# Editing a nanobody against a YlxR domain-containing protein

Target, a YlxR domain-containing protein from Bacillota (possibly one domain of it): MKKIPMRMCVVTRERYPKMELLRIVKTSDGIVVDKTGKVNGHGCYIKRDIEVLNKARKNKILNRIFECDIDESIYEEIEKNID

Starting nanobody, numbered sequentially along the chain: EVQLLESGGGLVQPGGSLRLSCAASGFRSRFGYLYWVRQAPGKGPEWVSTISSNEKFKYYADSVKGRFTISRDNSKNTLYLQMNSLRAEDTAVYYCAKFSTGPGLSSLLYRGQGTLVTVSS

Predicted structure:
Amino acid sequence: MKKIPMRMCVVTRERYPKMELLRIVKTSDGIVVDKTGKVNGHGCYIKRDIEVLNKARKNKILNRIFECDIDESIYEEIEKNID
Amino acid sequence: EVQLLESGGGLVQPGGSLRLSCAASGFRSRFGYLYWVRQAPGKGPEWVSTISSNEKFKYYADSVKGRFTISRDNSKNTLYLQMNSLRAEDTAVYYCAKFSTGPGLSSLLYRGQGTLVTVSS
């Protein structure tokens, strides 16, 4: 089988198929949720799961990764993409 | 244990349609993302389509976009693939599949025994 891309969720620290994850990228214009995989920049991946989102928010995981404050609108956008 | 059973394959003429089903069982609560994969004679496996558990996220290989539609019925634990405008190159054994984390590995692929689709004049 052609290899399915795998990525690590920064919250669970486990690897999942890339299609099951949501990519978040720090760009020169700020933090964005990358739904296409085509946004330029170094990003991270999180599982599309409400408990994972809640843990990321509580433990400020994205703040540490991106070394900046994370606007509430970013968490709201992630929530729209939960499975 | 997880069990996946594909059905609905058969012989069909080019331009025809076929609907595949996959009965999923052995998971206690939810299956998460489900996949269709196919393997043509003499070729390696090829990813075809993926659907999320809440059906909000559907993905297709470029080779099937616009012709195939993935769907699921979570009340019946059943995955579907509606295949329209079939072509000879769609001839393959079709598998439904699920990825899960296994021991010592980042992910394991579970699949059924497959159902044969033959597209020929």
């Amino acid at each position: 089988m052609k290899k399915i891309p795998m990525r690590m969720c920064v919250v669970t620290r486990e690897r999942y198929p890339k299609m099951e994850l949501l990519r978040i990228v720090k760009t020169s214009d700020g933090i964005v949720v990358d739904k296409t995989g085509k946004v330029n920049g170094h990003g991270c991946y999180i599982k599309r799961d409400i408990e994972v989102l809640n843990k990321a928010r509580k433990n400020k995981i994205l703040n540490r990764i991106f070394e900046c404050d994370i606007d509430e609108s970013i968490y709201e956008e992630i929530e729209k993409n939960i499975d | 244990e997880v069990q996946l059973l594909e059905s609905g394959g058969g012989l069909v003429q080019p331009g025809g349609s076929l609907r595949l089903s996959c009965a999923a069982s052995g998971f206690r609560s939810r299956f998460g993302y489900l996949y269709w994969v196919r393997q043509a004679p003499g070729k390696g496996p090829e990813w075809v389509s993926t659907i999320s558990s809440n059906e909000k996220f559907k993905y297709y290989a470029d080779s099937v976009k616009g012709r195939f539609t993935i769907s699921r019925d979570n009340s019946k634990n059943t995955l579907y693939l509606q295949m329209n405008s079939l072509r000879a190159e769609d001839t393959a054994v079709y598998y439904c599949a699920k990825f899960s984390t296994g021991p010592g590995l980042s992910s394991l692929l579970y699949r059924g025994q497959g159902t044969l689709v033959t597209v020929s004049s």

All structures and binding outcomes here are predictions, with no measurements behind them.

## CDR1, CDR2 and the target's C-terminal end

Q: Step 1 makes the edit p.Ser53Asp in the binder's CDR2. What happens?

A: Predicted binding is about the same, so the starting design remains the running best. Binder Ser53 hydrogen-bonds to target Asp83 through both backbone and side chain. Aspartate keeps the backbone bond but brings like charges together. New contacts from binder Lys56 to target Ile82 and Asp83 may offset that repulsion.

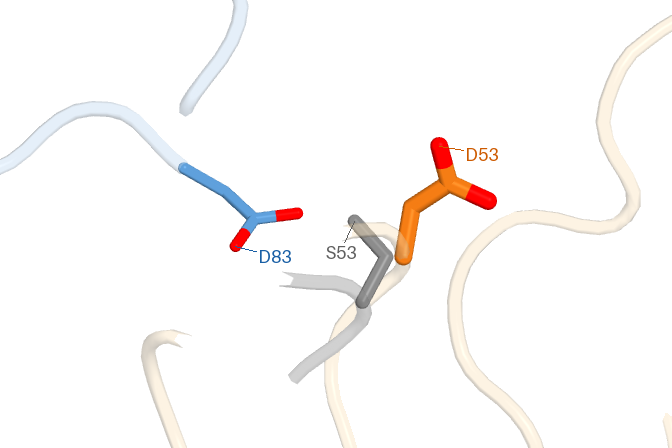
Close-up of p.Ser53Asp with target Asp83, showing the old side chain in gray, the new in orange and the target in blue. Dashes in these pictures mark polar contacts in a single prediction; the text follows the consensus of the predictions, so the two can differ.

Q: In step 2, what does p.Tyr33Asn/p.Ser106Gln do?

A: It is predicted to weaken binding greatly. In CDR1, Tyr33 rests against target Glu20 and Asp83, while Ser106 in CDR3 only grazes target Met6. The variant cannot be placed reliably. Losing the broad aromatic ring is a plausible cause, though the edits are not separated here.

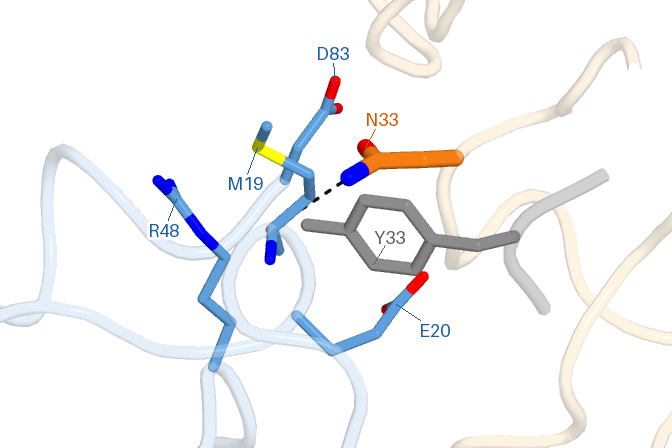
The p.Tyr33Asn edit with target Met19, Glu20, Arg48 and Asp83.

Q: How does p.Ser52Leu/p.Ser106Val fare in step 3?

A: The pair is computed to be strongly unfavorable, with no dependable binding arrangement. Leucine cannot reproduce the hydrogen bond from binder Ser52 to target Asp83 and may crowd that polar spot. The branched valine, replacing a serine near target Met6, could also contribute.

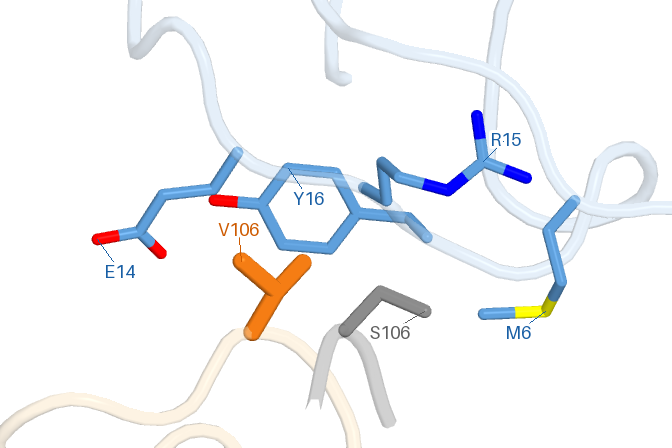
The p.Ser106Val edit, overlaid on the earlier pose, with target Met6, Glu14, Arg15 and Tyr16.

Q: Step 4 tries p.Thr50Ala/p.Tyr59His in CDR2. What follows?

A: Predicted binding hardly changes. Alanine retains little of threonine's contact with target Met19, while histidine stays against Met19 but lacks tyrosine's hydrogen bond to target Arg48. Binder Tyr33 now touches Met19 and bonds to its backbone, which may compensate. Neither edit is kept.

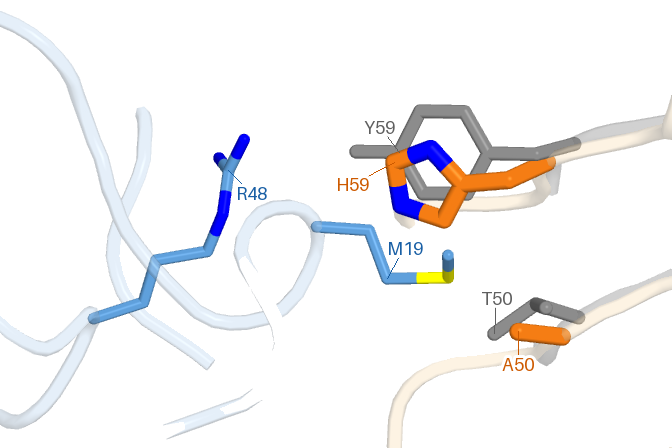
The p.Thr50Ala/p.Tyr59His edits with target Met19 and Arg48.

Q: What comes of p.Tyr33Arg/p.Lys56Tyr in step 5?

A: Binding is predicted to weaken sharply, and no reliable complex emerges. A flexible, charged chain replaces the binder's ring beside target Glu20, and tyrosine replaces the lysine that bonds to the backbone of target Lys80. Either change could be responsible, although arginine seems a natural match for an acidic neighbor.

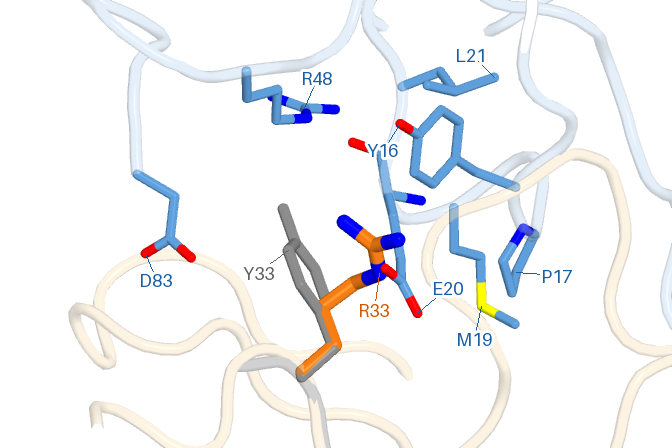
The p.Tyr33Arg edit, overlaid on the earlier pose, with target residues including Met19, Glu20, Arg48 and Asp83.

Q: Step 6 enlarges a CDR2 ring with p.Phe57Trp. What is the effect?

A: The edit is computed to be roughly neutral and is not kept. Phenylalanine lies against target Arg48, Asn81 and Asp83, and tryptophan trades the Arg48 contact for Ile82. The site apparently accommodates a larger ring, even though binder Ser52 and Lys56 lose their hydrogen bonds.

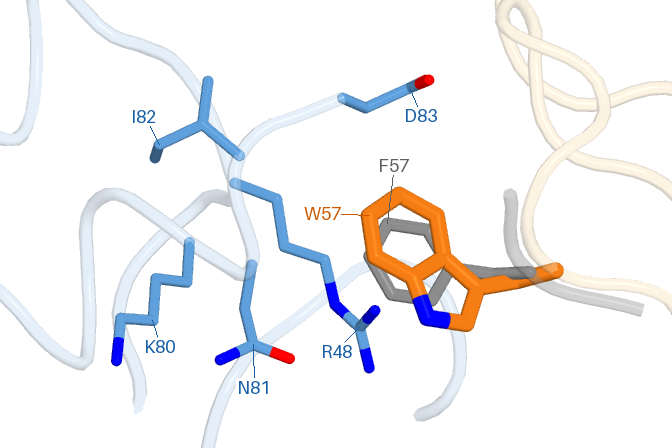
The p.Phe57Trp edit with target Arg48 and Lys80 through Asp83.

## CDR3 and CDR2 at the two ends of the target chain

Q: How does step 7, p.Phe99Asp/p.Ser107Glu in CDR3, turn out?

A: It is computed to be highly unfavorable, leaving the binder's placement uncertain. Binder Phe99 covers the nonpolar target residues Ile4 and Pro17, whereas Ser107 just brushes target Met6. A short carboxylate probably suits that greasy patch poorly, but the added glutamate may share the blame.

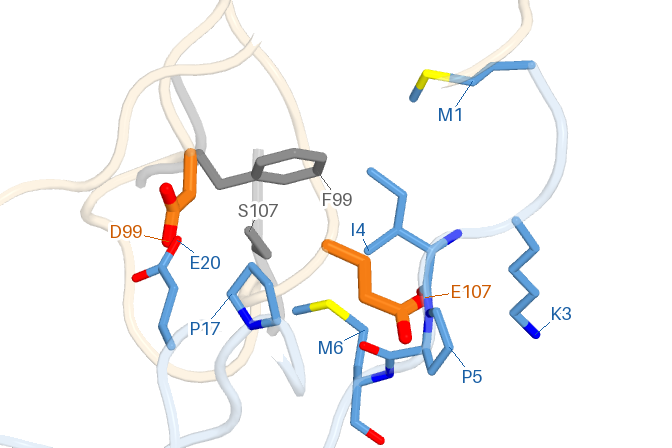
The p.Phe99Asp/p.Ser107Glu edits, overlaid on the earlier pose, with target residues including Ile4, Met6 and Pro17.

Q: What does p.Phe57Met do in step 8?

A: It is predicted to weaken binding. Methionine only skims target Arg48 and gives up the packing against Asn81 and Asp83. Binder Ser52 and Lys56 lose their hydrogen bonds, but that also happens with the tolerated tryptophan, so the missing flat ring is the likelier explanation.

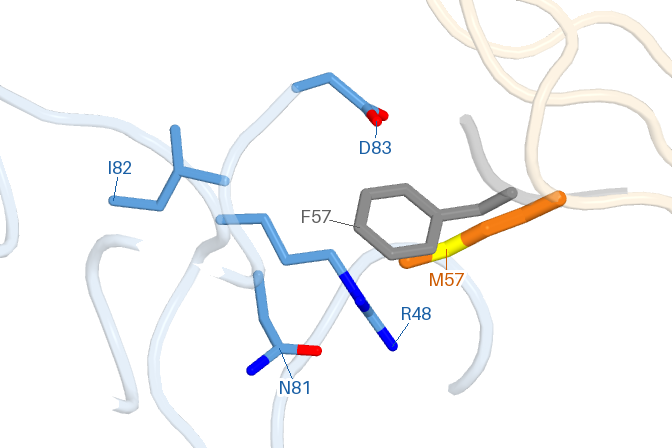
The p.Phe57Met edit with target Arg48, Asn81, Ile82 and Asp83.

Q: Step 9 combines CDR2 and CDR3 edits in p.Glu55Gly/p.Leu109Tyr. What results?

A: The pair is computed to be favorable and becomes the running best. Binder Glu55 has no lasting target contact, and glycine only grazes target Asp83. Tyr109 loses leucine's contact with target Met1. Elsewhere, binder Lys56 settles against Asp83 and Phe57 against target Ile82, while other contacts disappear, including binder Tyr33 with Asp83. Removing a negative charge near Asp83 or freeing the loop may help, but the contacts do not clearly explain the gain, and neither edit can be credited alone.

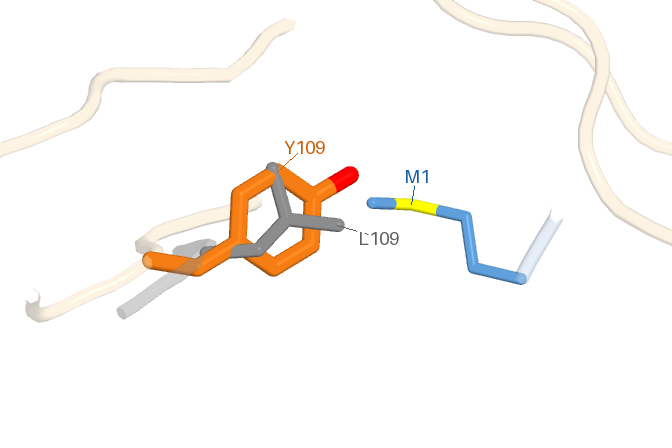
The p.Leu109Tyr edit with target Met1.

## The loops facing target Glu20, Glu14 and Asp83

Q: Step 10 applies p.Tyr33Asp to the new running best. How does it fare?

A: This edit alone is predicted to weaken binding severely, and the model finds no trustworthy fit. It removes the ring lying against target Glu20 and puts an acid in its place, so lost packing and charge repulsion are both plausible causes.

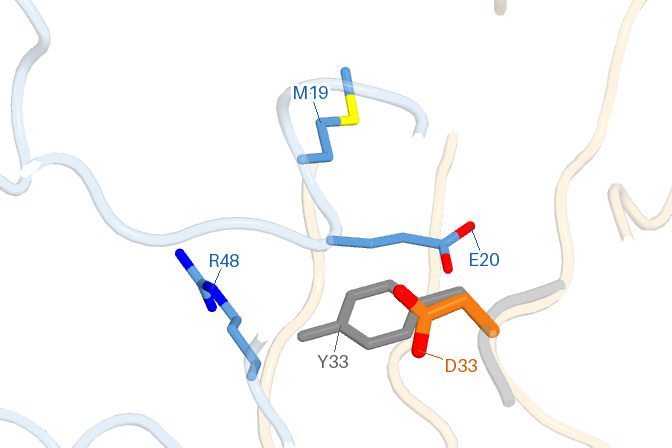
The p.Tyr33Asp edit, overlaid on the earlier pose, with target Met19, Glu20 and Arg48.

Q: What about the opposite charge, p.Tyr33Lys, in step 11?

A: It too is computed to be strongly unfavorable, with no reliable placement. Lysine could in principle pair with target Glu20, so repulsion cannot be the common explanation. Together with the asparagine and arginine variants, this suggests that tyrosine's shape and packing surface are what matter.

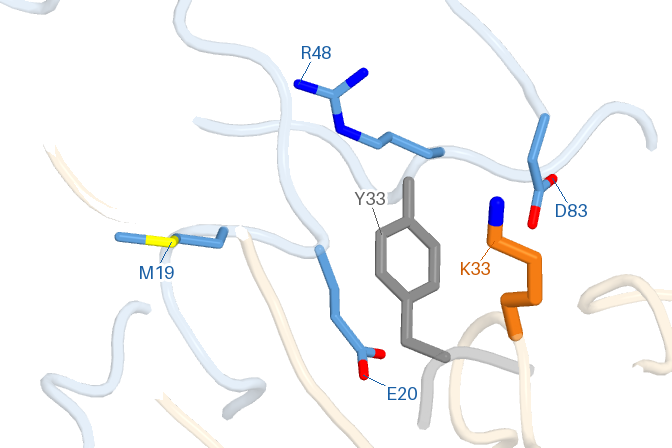
The p.Tyr33Lys edit with target Met19, Glu20, Arg48 and Asp83.

Q: What is the effect of p.Ser52Ala/p.Thr101Val in step 12?

A: Binding is predicted to weaken greatly, and the complex becomes uncertain. Both edits remove hydroxyls: binder Ser52 bonds to target Asp83, and Thr101 in CDR3 bonds to and rests against target Glu14. Steps 4 and 6 lose the Ser52 bond at little cost, which points toward Thr101 without isolating it.

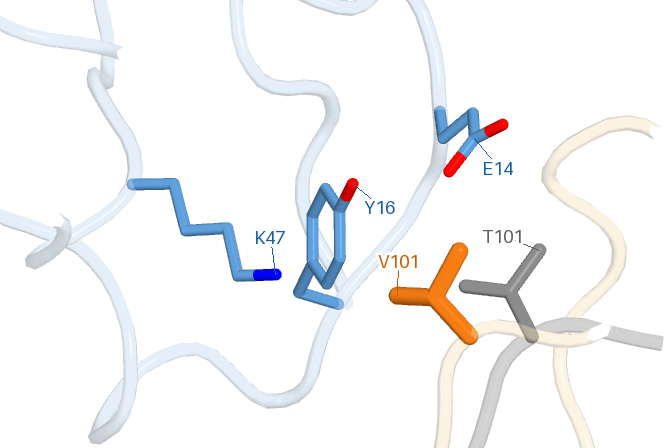
The p.Thr101Val edit, overlaid on the earlier pose, with target Glu14, Tyr16 and Lys47.

Q: Step 13 tries p.Tyr33Asn/p.Asn54Gln. What happens?

A: The combination is computed to be very unfavorable and yields no dependable structure for the complex. Glutamine lengthens a CDR2 residue that hydrogen-bonds with target Asp83. Its own effect is unknown, since losing the binder's Tyr33 ring beside target Glu20 could account for the result.

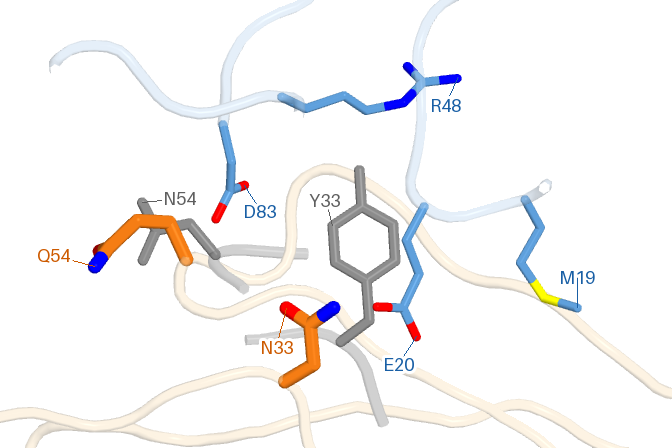
The p.Tyr33Asn/p.Asn54Gln edits with target Met19, Glu20, Arg48 and Asp83.

Q: How does p.Phe57His/p.Thr101Phe do in step 14?

A: It is predicted to weaken binding sharply, with no settled position for the binder. Histidine offers a smaller, more polar ring to target Asn81, Ile82 and Asp83. Phenylalanine adds bulk and cannot make threonine's hydrogen bond to target Glu14. Either or both may be at fault.

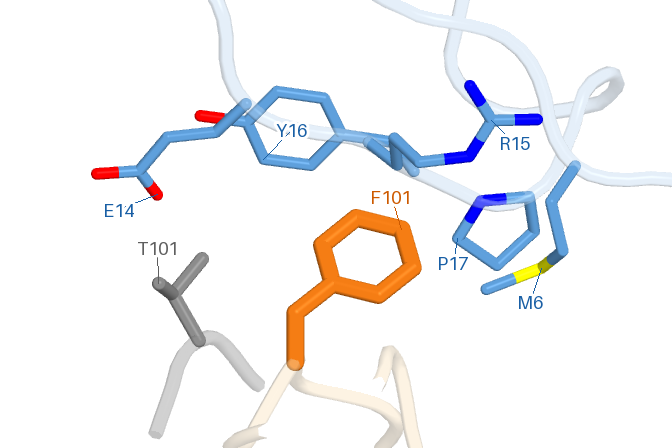
The p.Thr101Phe edit with target Met6 and Glu14 through Pro17.

## Around target Arg48, Asp49 and Glu14

Q: Step 15 makes p.Asn54Lys/p.Phe57Tyr in CDR2. What follows?

A: Predicted binding stays about level, and the running best stands. Lys54 retains the bond from its backbone to target Asp83, which needs no particular side chain, and also leans on that residue. Tyr57 lies against target Arg48, Asn81 and Asp83, giving up Ile82. This fits a site that accepts several large aromatic rings.

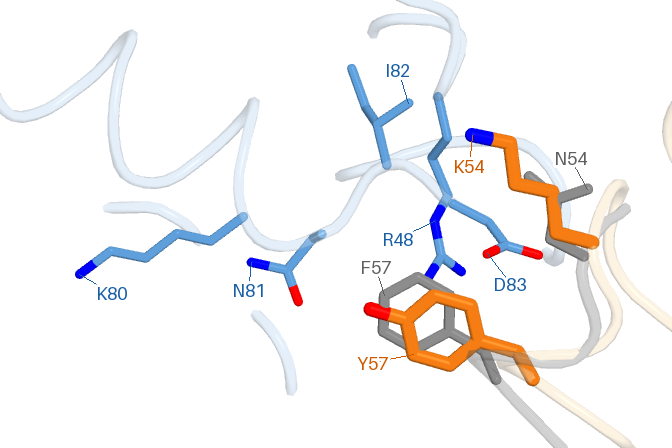
The p.Asn54Lys/p.Phe57Tyr edits with target Arg48 and Lys80 through Asp83.

Q: What does p.Ser53Arg do in step 16?

A: It is predicted to strengthen binding and is carried forward. Serine's backbone bond to target Asp83 gives way to glancing contacts with target Arg48, Asp49 and Asp83. These alone hardly explain the gain. A long, positive side chain may benefit from reaching toward the aspartates, although the neutral result of p.Ser53Asp argues against a simple charge rule.

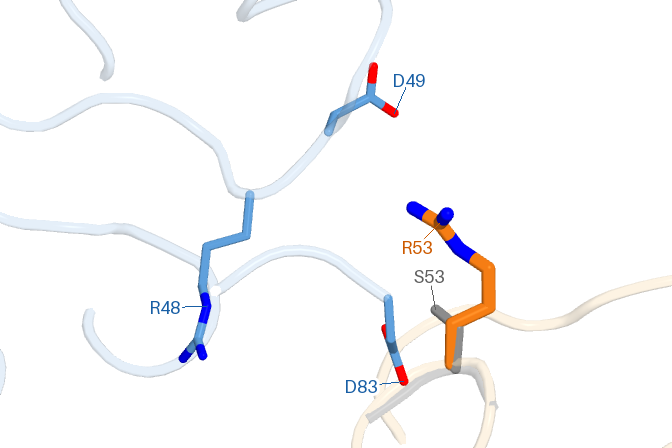
The p.Ser53Arg edit with target Arg48, Asp49 and Asp83.

Q: What comes of p.Ser29Phe/p.Leu105His in step 17?

A: The pair is computed to be favorable and becomes the running best. In CDR3, His105 keeps leucine's packing against target Glu14 and adds a hydrogen bond that leucine cannot make. Position 29 in CDR1 has no lasting target contact before or after. The new bond is a plausible explanation, but neither edit is tested alone.

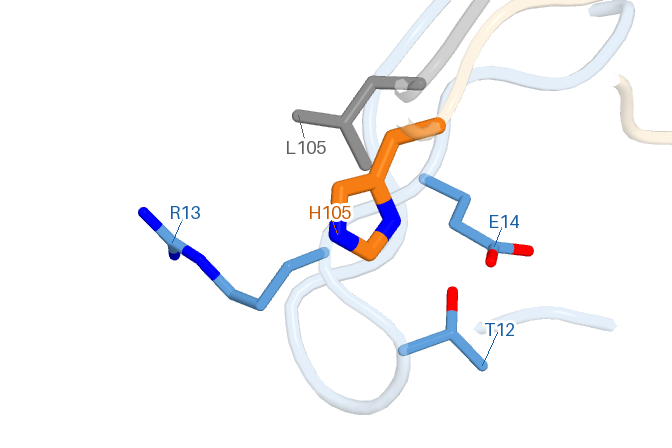
The p.Leu105His edit with target Thr12, Arg13 and Glu14.

## The whole interface

The best design overall carries p.Ser29Phe/p.Ser53Arg/p.Glu55Gly/p.Leu105His/p.Leu109Tyr. Together these edits are predicted to strengthen binding greatly over the start, and the interface is modelled with confidence.

Final sequence: EVQLLESGGGLVQPGGSLRLSCAASGFRFRFGYLYWVRQAPGKGPEWVSTISRNGKFKYYADSVKGRFTISRDNSKNTLYLQMNSLRAEDTAVYYCAKFSTGPGHSSLYYRGQGTLVTVSS

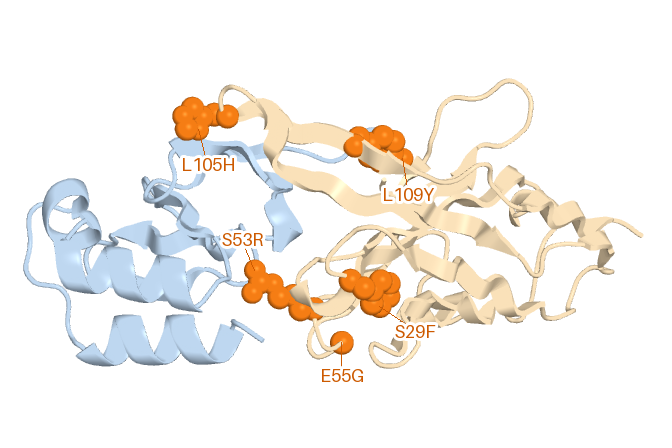
The whole final complex, with the target in pale blue, the binder in pale orange and side chains that differ from the start as orange spheres.

The predictions favor a binder built around aromatic packing. The clearest case is Tyr33, which in the final model lies against target Glu20 and hydrogen-bonds to target Arg48. Binder position 57 favors a large ring (phenylalanine, tyrosine or tryptophan) against the target's C-terminal residues. Binder Phe99, Tyr35 and Trp47 together cover the nonpolar target residues Ile4, Met6, Pro17 and Met19, though Tyr35 and Trp47 are never edited.

Around that core, the predictions favor hydrogen-bond donors and positive charge facing the target's acids. Binder Thr101 and His105 bond to Glu14, and Ser52 bonds to Asp83, with support only from paired edits. Binder Arg53 forms a salt bridge with target Asp49 in the final model, despite the nearby positive charge of target Lys47. Binder positions 50, 54 and 59 tolerate the substitutions tried.

Above all, the predictions argue against replacing Tyr33 with a charged or small polar residue, and against trading the ring at position 57 for a flexible chain. With less certainty about the individual edits, they also disfavor acids at binder positions 99 and 107 and loss of the hydroxyls at 52 and 101.